Reading a nanobody's interface with a phage protein

The starting design is a nanobody that sits against a mostly helical surface of a phage protein from Enterobacterales, using all three CDR loops and part of its framework. All structures and outcomes here are computed predictions, with no experimental confirmation.

Target sequence: MAKSPMKLMLRAWNKELKNPEWGMGNRKHRKACARDFAGASIETDADIPNQAEADDRLAEELTYWTD

Starting nanobody: EVQLVESGGGLVQPGGSLRLSCAASGFTDNNRPMYWVRQAPGKGLEWVATISPDGEDTYYVDSVKGRFTISRDNAKKSLYLQMNSLRAEDTAVYYCARTGVIEDDSTGRKRTRFYRGQGTLVTVSS

A model of the two together, with the target as the first chain:
Amino acid sequence: MAKSPMKLMLRAWNKELKNPEWGMGNRKHRKACARDFAGASIETDADIPNQAEADDRLAEELTYWTD
Amino acid sequence: EVQLVESGGGLVQPGGSLRLSCAASGFTDNNRPMYWVRQAPGKGLEWVATISPDGEDTYYVDSVKGRFTISRDNAKKSLYLQMNSLRAEDTAVYYCARTGVIEDDSTGRKRTRFYRGQGTLVTVSS
């Protein structure tokens, strides 16, 4: 059963936001942020067929967040 | 041009209160959550508070629960942080932040971006 692009990106962002460098120790807070960030990812391009490509997309997006 | 401009910081005694404001301009939508993020001297970022697009859901880091209140006024494109019972450990530069989508000039494709303002300094000291 294929997961939706949104579910794939949520999984990637939830994992990333557990990195303590983000300073998001509250689980509900992290999940709320992940929903926003994943929504933005999907808004730019929803062609995400699997988890490996979602993880690659997240890594690429993080390089743009430092601009 | 998008902008986020924080204001309301200053020097306050422990136990005091401050109200931070953030004016957003240039964004084509207001359907995203907004954030207050702070950075204490020599420390990393801490995500202090989050508010949903409609203002109905709020989230706080445990150290500020019961003392800080995030709110927004979508008609004025403004975000607020009411800070009560301030403590020395609340000393930091406070940033207003949100995500956005921009077009990348080099590819013509859309990209996500995390926006934050210049910050406003809050110093809590006797």

Numbering is sequential along each chain. CDR1 lies by the target's Asp36, CDR2 by its His29, and CDR3 reaches its Thr44, Glu61 and Trp65. Each step substitutes binder residues in the running best, and the residues they touch belong to the target.

Arg32 in CDR1 forms salt bridges with the target's Asp36 and Glu43, while Tyr59 in CDR2 rests against Lys28, His29 and Ala32. True or false: with Arg32 to Asn and Tyr59 to Phe, predicted binding falls below that of the starting design? True, it falls. The model cannot place this variant reliably, so its contacts are unknown. Losing the positive charge is a plausible cause, though the substitutions are not separated.

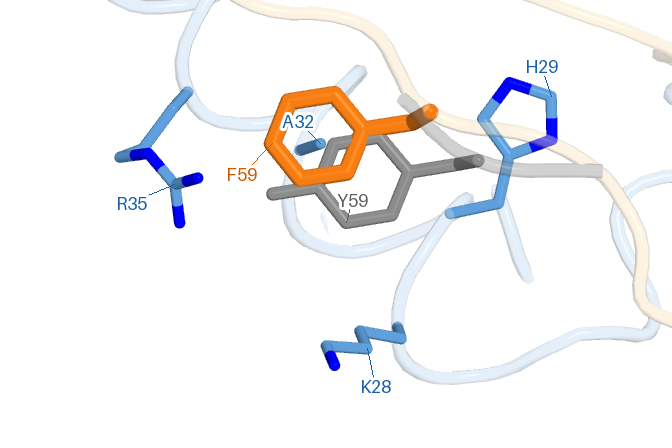
Tyr59 to Phe, with the old side chain gray, the new one orange, and target Lys28, His29, Ala32 and Arg35 blue. In every panel, a dashed line is a polar contact in that particular model; some don't hold up in repeat predictions, and the text doesn't count them.

In CDR3, Thr99 hydrogen-bonds to the target's Asp36 and touches Phe37 and Trp65, while Phe114 also meets Trp65. Will Thr99 to Val and Phe114 to Leu let the binder engage more strongly? Yes, it is predicted to, and both are carried forward. Val99 gives up the hydrogen bond, but both new residues keep their aromatic neighbors. Nonpolar valine may suit that patch, although either substitution could be responsible.

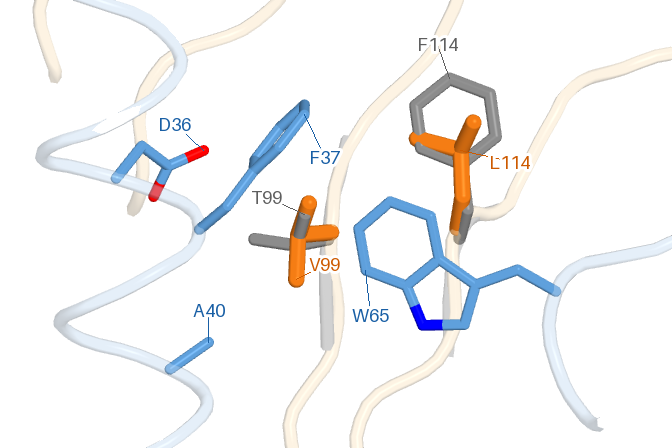
Thr99 to Val and Phe114 to Leu, with target Asp36, Phe37, Ala40 and Trp65.

Asp105 in CDR3 has no lasting contact with the target. Could Asp105 to Pro boost binding? Yes, predicted binding rises, and the proline is kept. It makes no steady contact either, but the binder's Ile102 now reaches the target's Tyr64, and its Arg111 gains a salt bridge to Asp45. Proline may favor a useful loop shape, or removing a negative charge may help near an acidic surface.

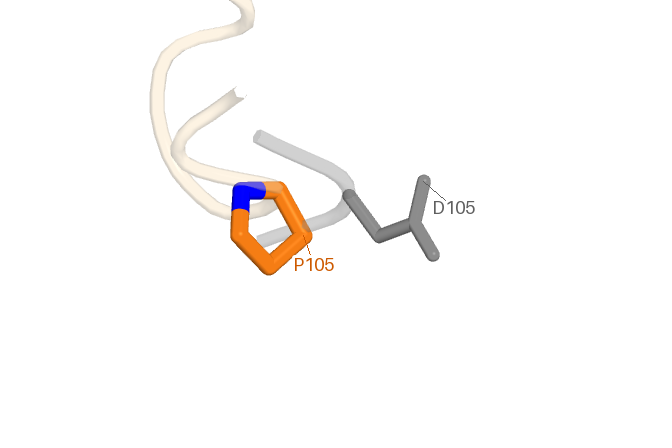
Asp105 to Pro, with the old binder laid onto the new pose and no target residue close enough to draw.

Arg113 in CDR3 leans on the target's Tyr64. True or false: with Arg113 to Tyr, the binder no longer matches the running best? True, it is predicted to bind less well. Tyr113 only grazes Trp65, and the binder's Thr112 and Trp47 lose backbone hydrogen bonds to Glu61 and Gly23, respectively. The rigid ring may fit poorly here.

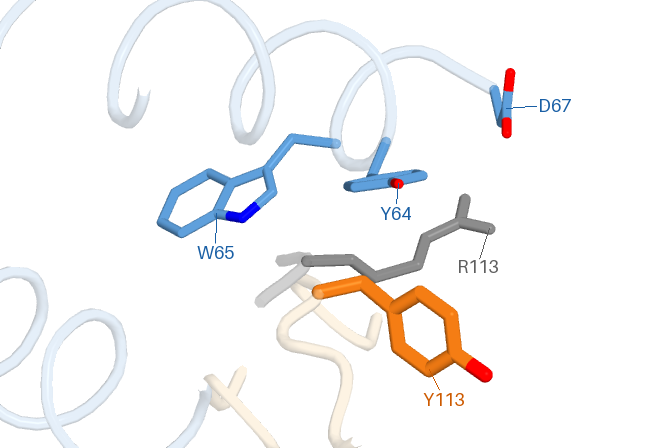
Arg113 to Tyr, with target Tyr64, Trp65 and Asp67.

Lys110 in CDR3 touches the target's Thr44 and hydrogen-bonds to it through the backbone. Will Lys110 to Tyr strengthen the interaction? No, modelled binding is about as strong, so lysine stays. Tyr110 preserves both contacts, which suggests that neither depends on lysine's side chain.

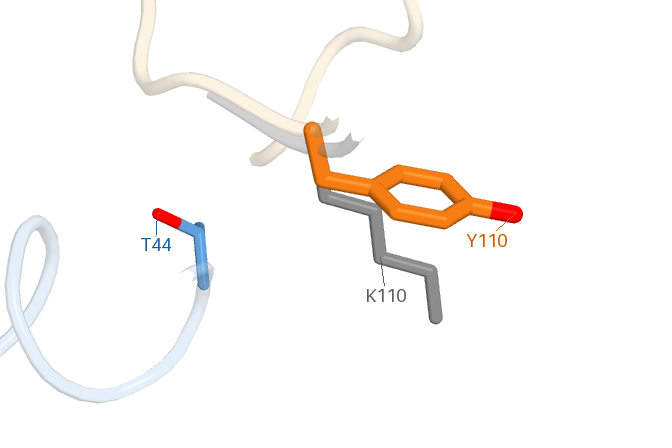
Lys110 to Tyr, beside target Thr44.

Leu114 lies against the target's Trp65. Could Leu114 to Ala raise affinity? No, predicted affinity drops. Alanine still reaches Trp65, but its methyl group probably covers less of the ring. New hydrogen bonds elsewhere apparently do not compensate.

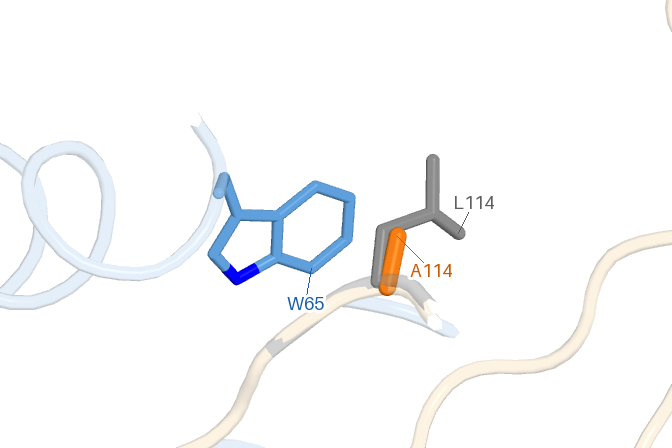
Leu114 to Ala, beside target Trp65.

Tyr59 contacts the target's Lys28, His29 and Ala32, and Lys110 holds Thr44. True or false: Tyr59 to Arg with Lys110 to Glu weakens binding? True, and the predicted loss is large. Arg59 only brushes Lys28 and Ala32, while Glu110 touches Thr44 without the backbone hydrogen bond. Either new charge could be unwelcome, since arginine sits by a target lysine and glutamate near an acidic stretch.

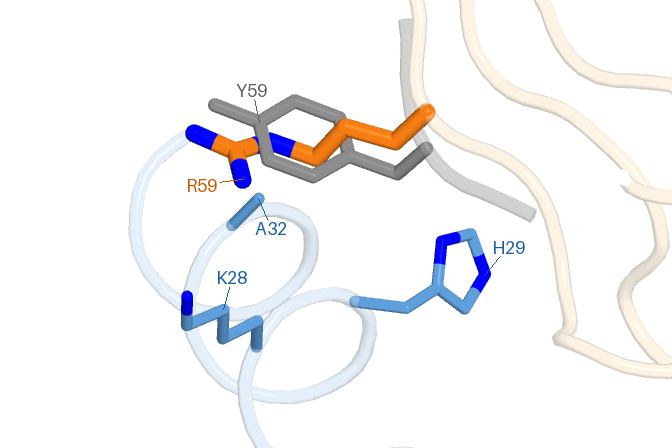
Tyr59 to Arg, with target Lys28, His29 and Ala32.

Pro33 in CDR1 touches the target's Asp36, while Thr112 in CDR3 meets Ala40 and hydrogen-bonds to Glu61 and Trp65. Will Pro33 to Phe and Thr112 to Met tighten the binder's hold? No, the computed hold is weaker. Phe33 adds contact with Ala32, and Met112 extends to Trp13, Phe37 and Ser41 but loses the hydrogen bonds. Added bulk or lost polar contacts may outweigh the wider reach.

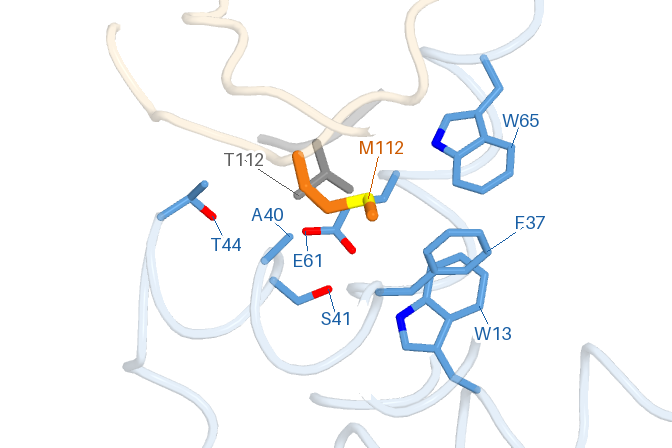
Thr112 to Met, with target Trp13, Phe37, Ala40, Ser41, Glu61 and Trp65.

Thr112 bonds to the target's Glu61 and Trp65, and Leu114 rests on that same tryptophan. Could Thr112 to Met with Leu114 to Tyr boost binding? No, predicted binding stays about level, and neither is kept. Met112 nestles against Trp13, Phe37, Ala40 and Trp65, and Tyr114 retains Trp65. Nonpolar contact may offset the lost hydrogen bonds, which casts suspicion on Phe33 in the previous step.

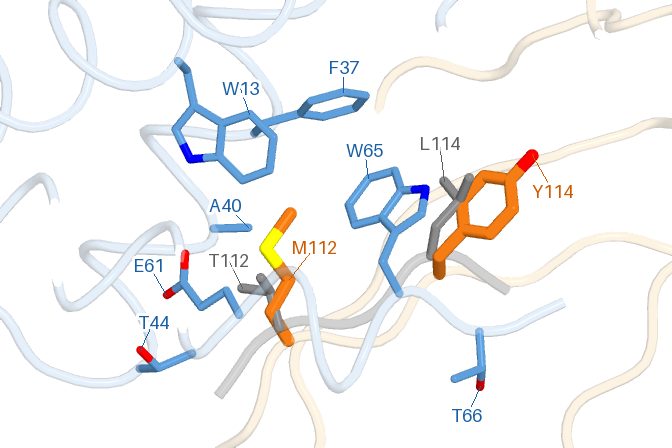
Thr112 to Met and Leu114 to Tyr, with target Trp13, Phe37, Ala40, Glu61 and Trp65.

Arg111 in CDR3 forms salt bridges with the target's Asp45 and Glu60 and runs alongside Arg57, Glu61 and Tyr64. True or false: Arg111 to Asn leaves the binder behind the running best? True, it is expected to bind less well. Asn111 merely skims Thr44. It probably lacks the charge and length to span this acidic patch, even though it removes a like charge beside the target's Arg57.

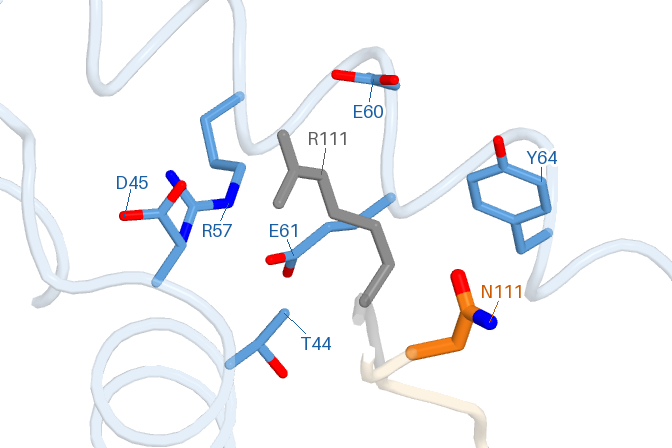
Arg111 to Asn, with target Thr44, Asp45, Arg57, Glu60, Glu61 and Tyr64.

With Arg111 again bridging those acids and Leu114 against the target's Trp65, will Arg111 to Asn plus Leu114 to Tyr engage the target more strongly? No, the prediction is far weaker. Asn111 touches only Tyr64, and although Tyr114 meets Trp65, the binder's Thr112 loses hydrogen bonds to Glu61 and Trp65. The drop exceeds that with Asn111 alone, suggesting that tyrosine adds a cost in this setting.

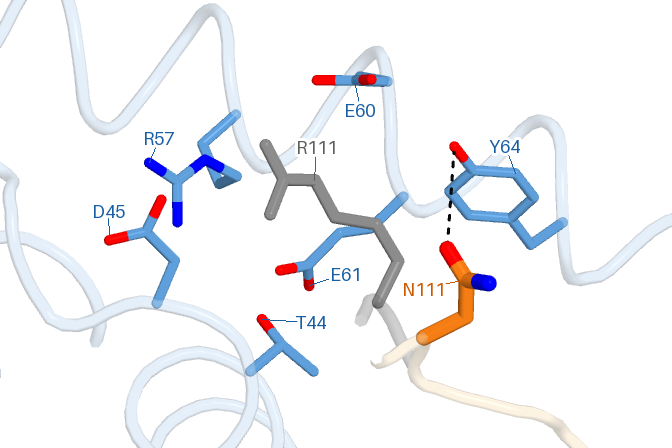
Arg111 to Asn in the paired variant, with target Asp45, Glu60 and Tyr64.

Arg113 sits against the target's Tyr64. Could Arg113 to Pro improve affinity? No, computed affinity falls sharply. Pro113 has only a glancing contact with Trp65, and the binder's Ile102 and Arg111 lose Tyr64 and Asp45, respectively. Proline restricts the backbone and lacks an amide hydrogen, either of which may disturb this stretch of loop.

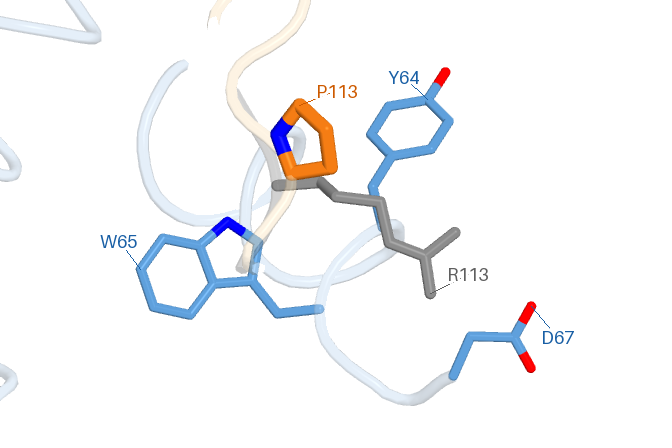
Arg113 to Pro, with target Tyr64, Trp65 and Asp67.

Lys110 hydrogen-bonds to the target's Thr44, and Thr112 to Glu61 and Trp65. True or false: with Lys110 to Asn and Thr112 to Ile, binding weakens? True, modelled binding is weaker. Both residues stay beside those partners but lose their hydrogen bonds, and the binder's Arg111 loses Asp45. Isoleucine may add too little nonpolar contact in exchange, though the blame cannot be assigned to either substitution.

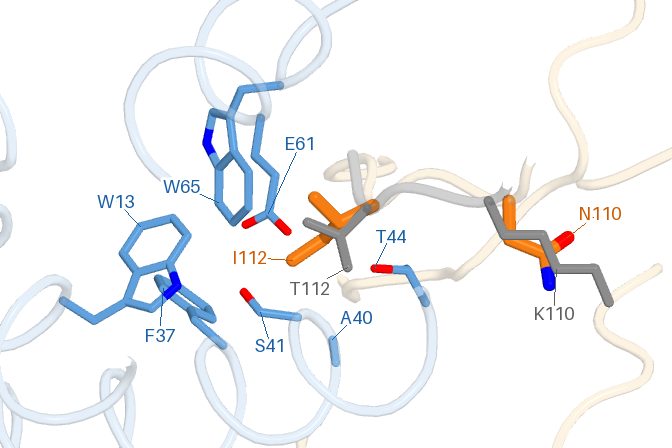
Thr112 to Ile and Lys110 to Asn, with target Ala40, Thr44, Glu61 and Trp65.

Arg113 has the target's Tyr64 as its partner. Will Arg113 to Leu give a stronger interaction? No, it is predicted to be about as strong, and arginine stays. Leu113 only brushes Tyr64 and Trp65. The binder's Ile102 and Arg111 lose Tyr64 and Asp45 as they do with proline, so those losses alone do not explain proline's penalty. A flexible residue may matter more here than charge.

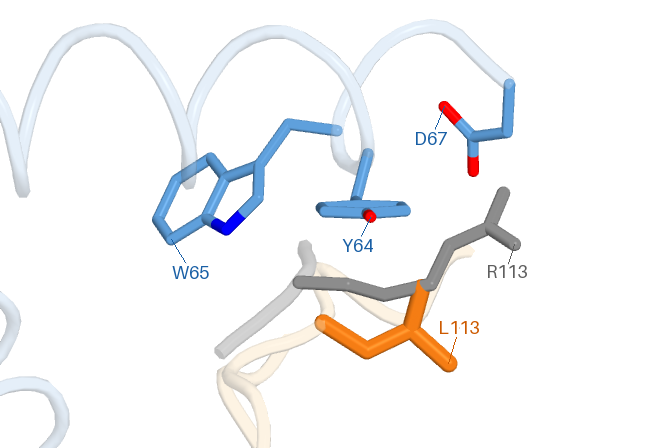
Arg113 to Leu, with target Tyr64, Trp65 and Asp67.

Thr112 uses both backbone and side chain to bond with the target's Glu61 and Trp65. Could Thr112 to Pro boost binding? No, predicted binding stays roughly level, so threonine remains. Pro112 loses those bonds but fits against Ala40, Ser41, Thr44 and Glu61. The binder's Arg109 gains a salt bridge to Glu60, and its Arg113 a hydrogen bond to the Tyr64 backbone, which may compensate.

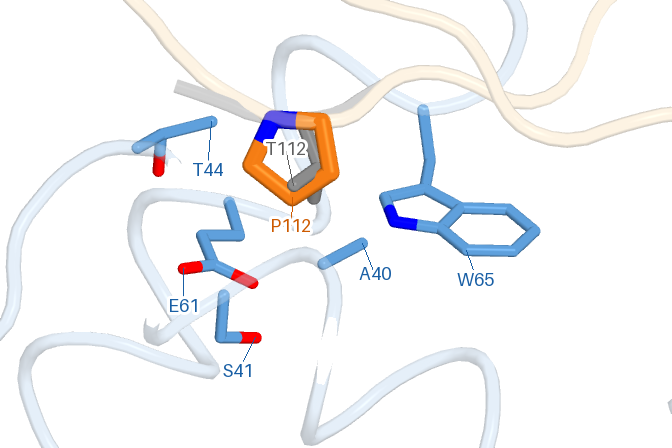
Thr112 to Pro, with target Ala40, Ser41, Thr44, Glu61 and Trp65.

Pro33 rests against the target's Asp36. True or false: with Pro33 to Ala, the binder falls short of the running best? False, it is predicted to bind better, and alanine is carried forward. Ala33 touches the same aspartate, so the contacts do not explain the gain. A less constrained backbone may help CDR1 settle.

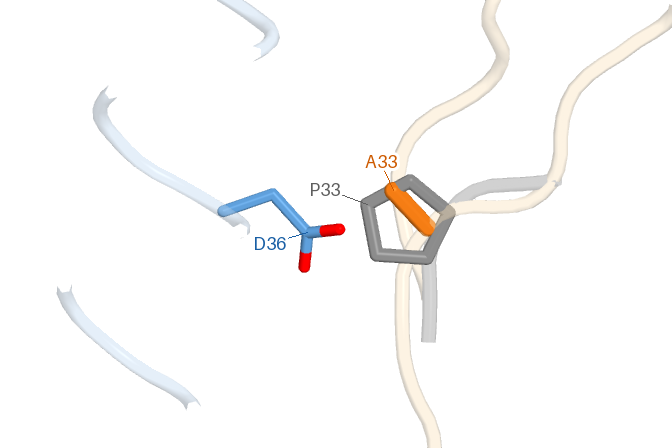
Pro33 to Ala, beside target Asp36.

Ala33 meets the target's Asp36, and Leu114 its Trp65. Will Ala33 to Phe and Leu114 to Phe let the binder engage more strongly? No, less strongly in the prediction. Both rings keep those partners, leaving no obvious cause. Both variants containing Phe33 fare worse, hinting that bulk is unwelcome there, but neither isolates it.

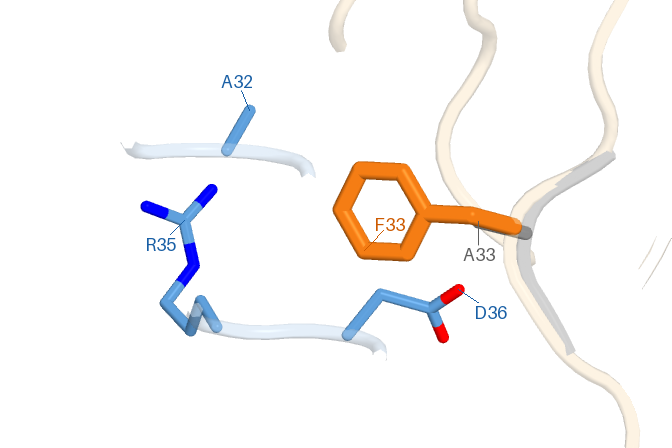
Ala33 to Phe, with target Ala32, Arg35 and Asp36.

Arg32 pairs with the target's Asp36 and Glu43, bonds to the Asp36 backbone and touches Ala40. Could Arg32 to Leu raise affinity? No, predicted affinity is far lower. Leu32 finds no stable partner, and the binder's Asn30 loses its hydrogen bond to Glu43. These acids appear to need a long, positive side chain, consistent with the earlier loss involving Asn32.

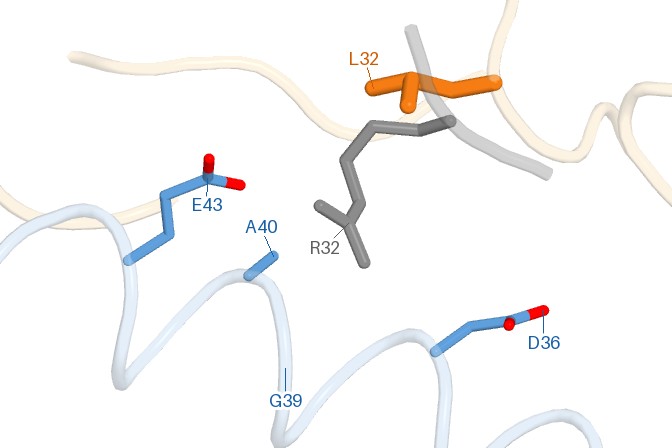
Arg32 to Leu, with target Asp36, Gly39, Ala40 and Glu43.

The best design overall combines Pro33 to Ala, Thr99 to Val, Asp105 to Pro and Phe114 to Leu. Its predicted binding is far better than that of the starting design, and its modelled interface is moderately confident.

Final nanobody: EVQLVESGGGLVQPGGSLRLSCAASGFTDNNRAMYWVRQAPGKGLEWVATISPDGEDTYYVDSVKGRFTISRDNAKKSLYLQMNSLRAEDTAVYYCARVGVIEDPSTGRKRTRLYRGQGTLVTVSS

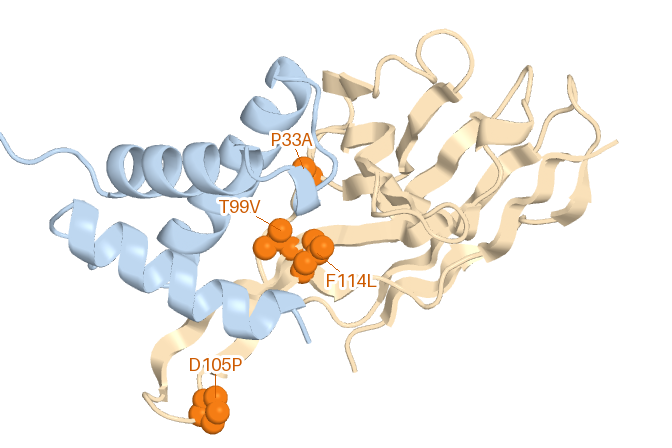
The final complex, with the target pale blue, the binder pale orange and side chains that differ from the start as orange spheres.

What does this target want from a binder? The predictions favor long, positive side chains at binder positions 32 and 111, one facing the target's Asp36 and Glu43, the other its Asp45 and Glu60. Between them, they favor the nonpolar pair Val99 and Leu114 against the target's Phe37 and Trp65 patch. The binder's Tyr35 and Trp47 also line this surface, though neither is varied, and its Tyr59 lies along the target's Lys28 and His29.

Elsewhere in the binder, the predictions favor small alanine at 33 and proline at 105, perhaps for loop shape. They tolerate tyrosine at 110, proline at 112 and leucine at 113 individually, without a gain. They argue against removing either anchoring arginine, shrinking 114 to alanine, or placing proline or tyrosine at 113. Phe33 and the pairing of Arg59 with Glu110 also look unfavorable, on the less certain evidence of combined substitutions.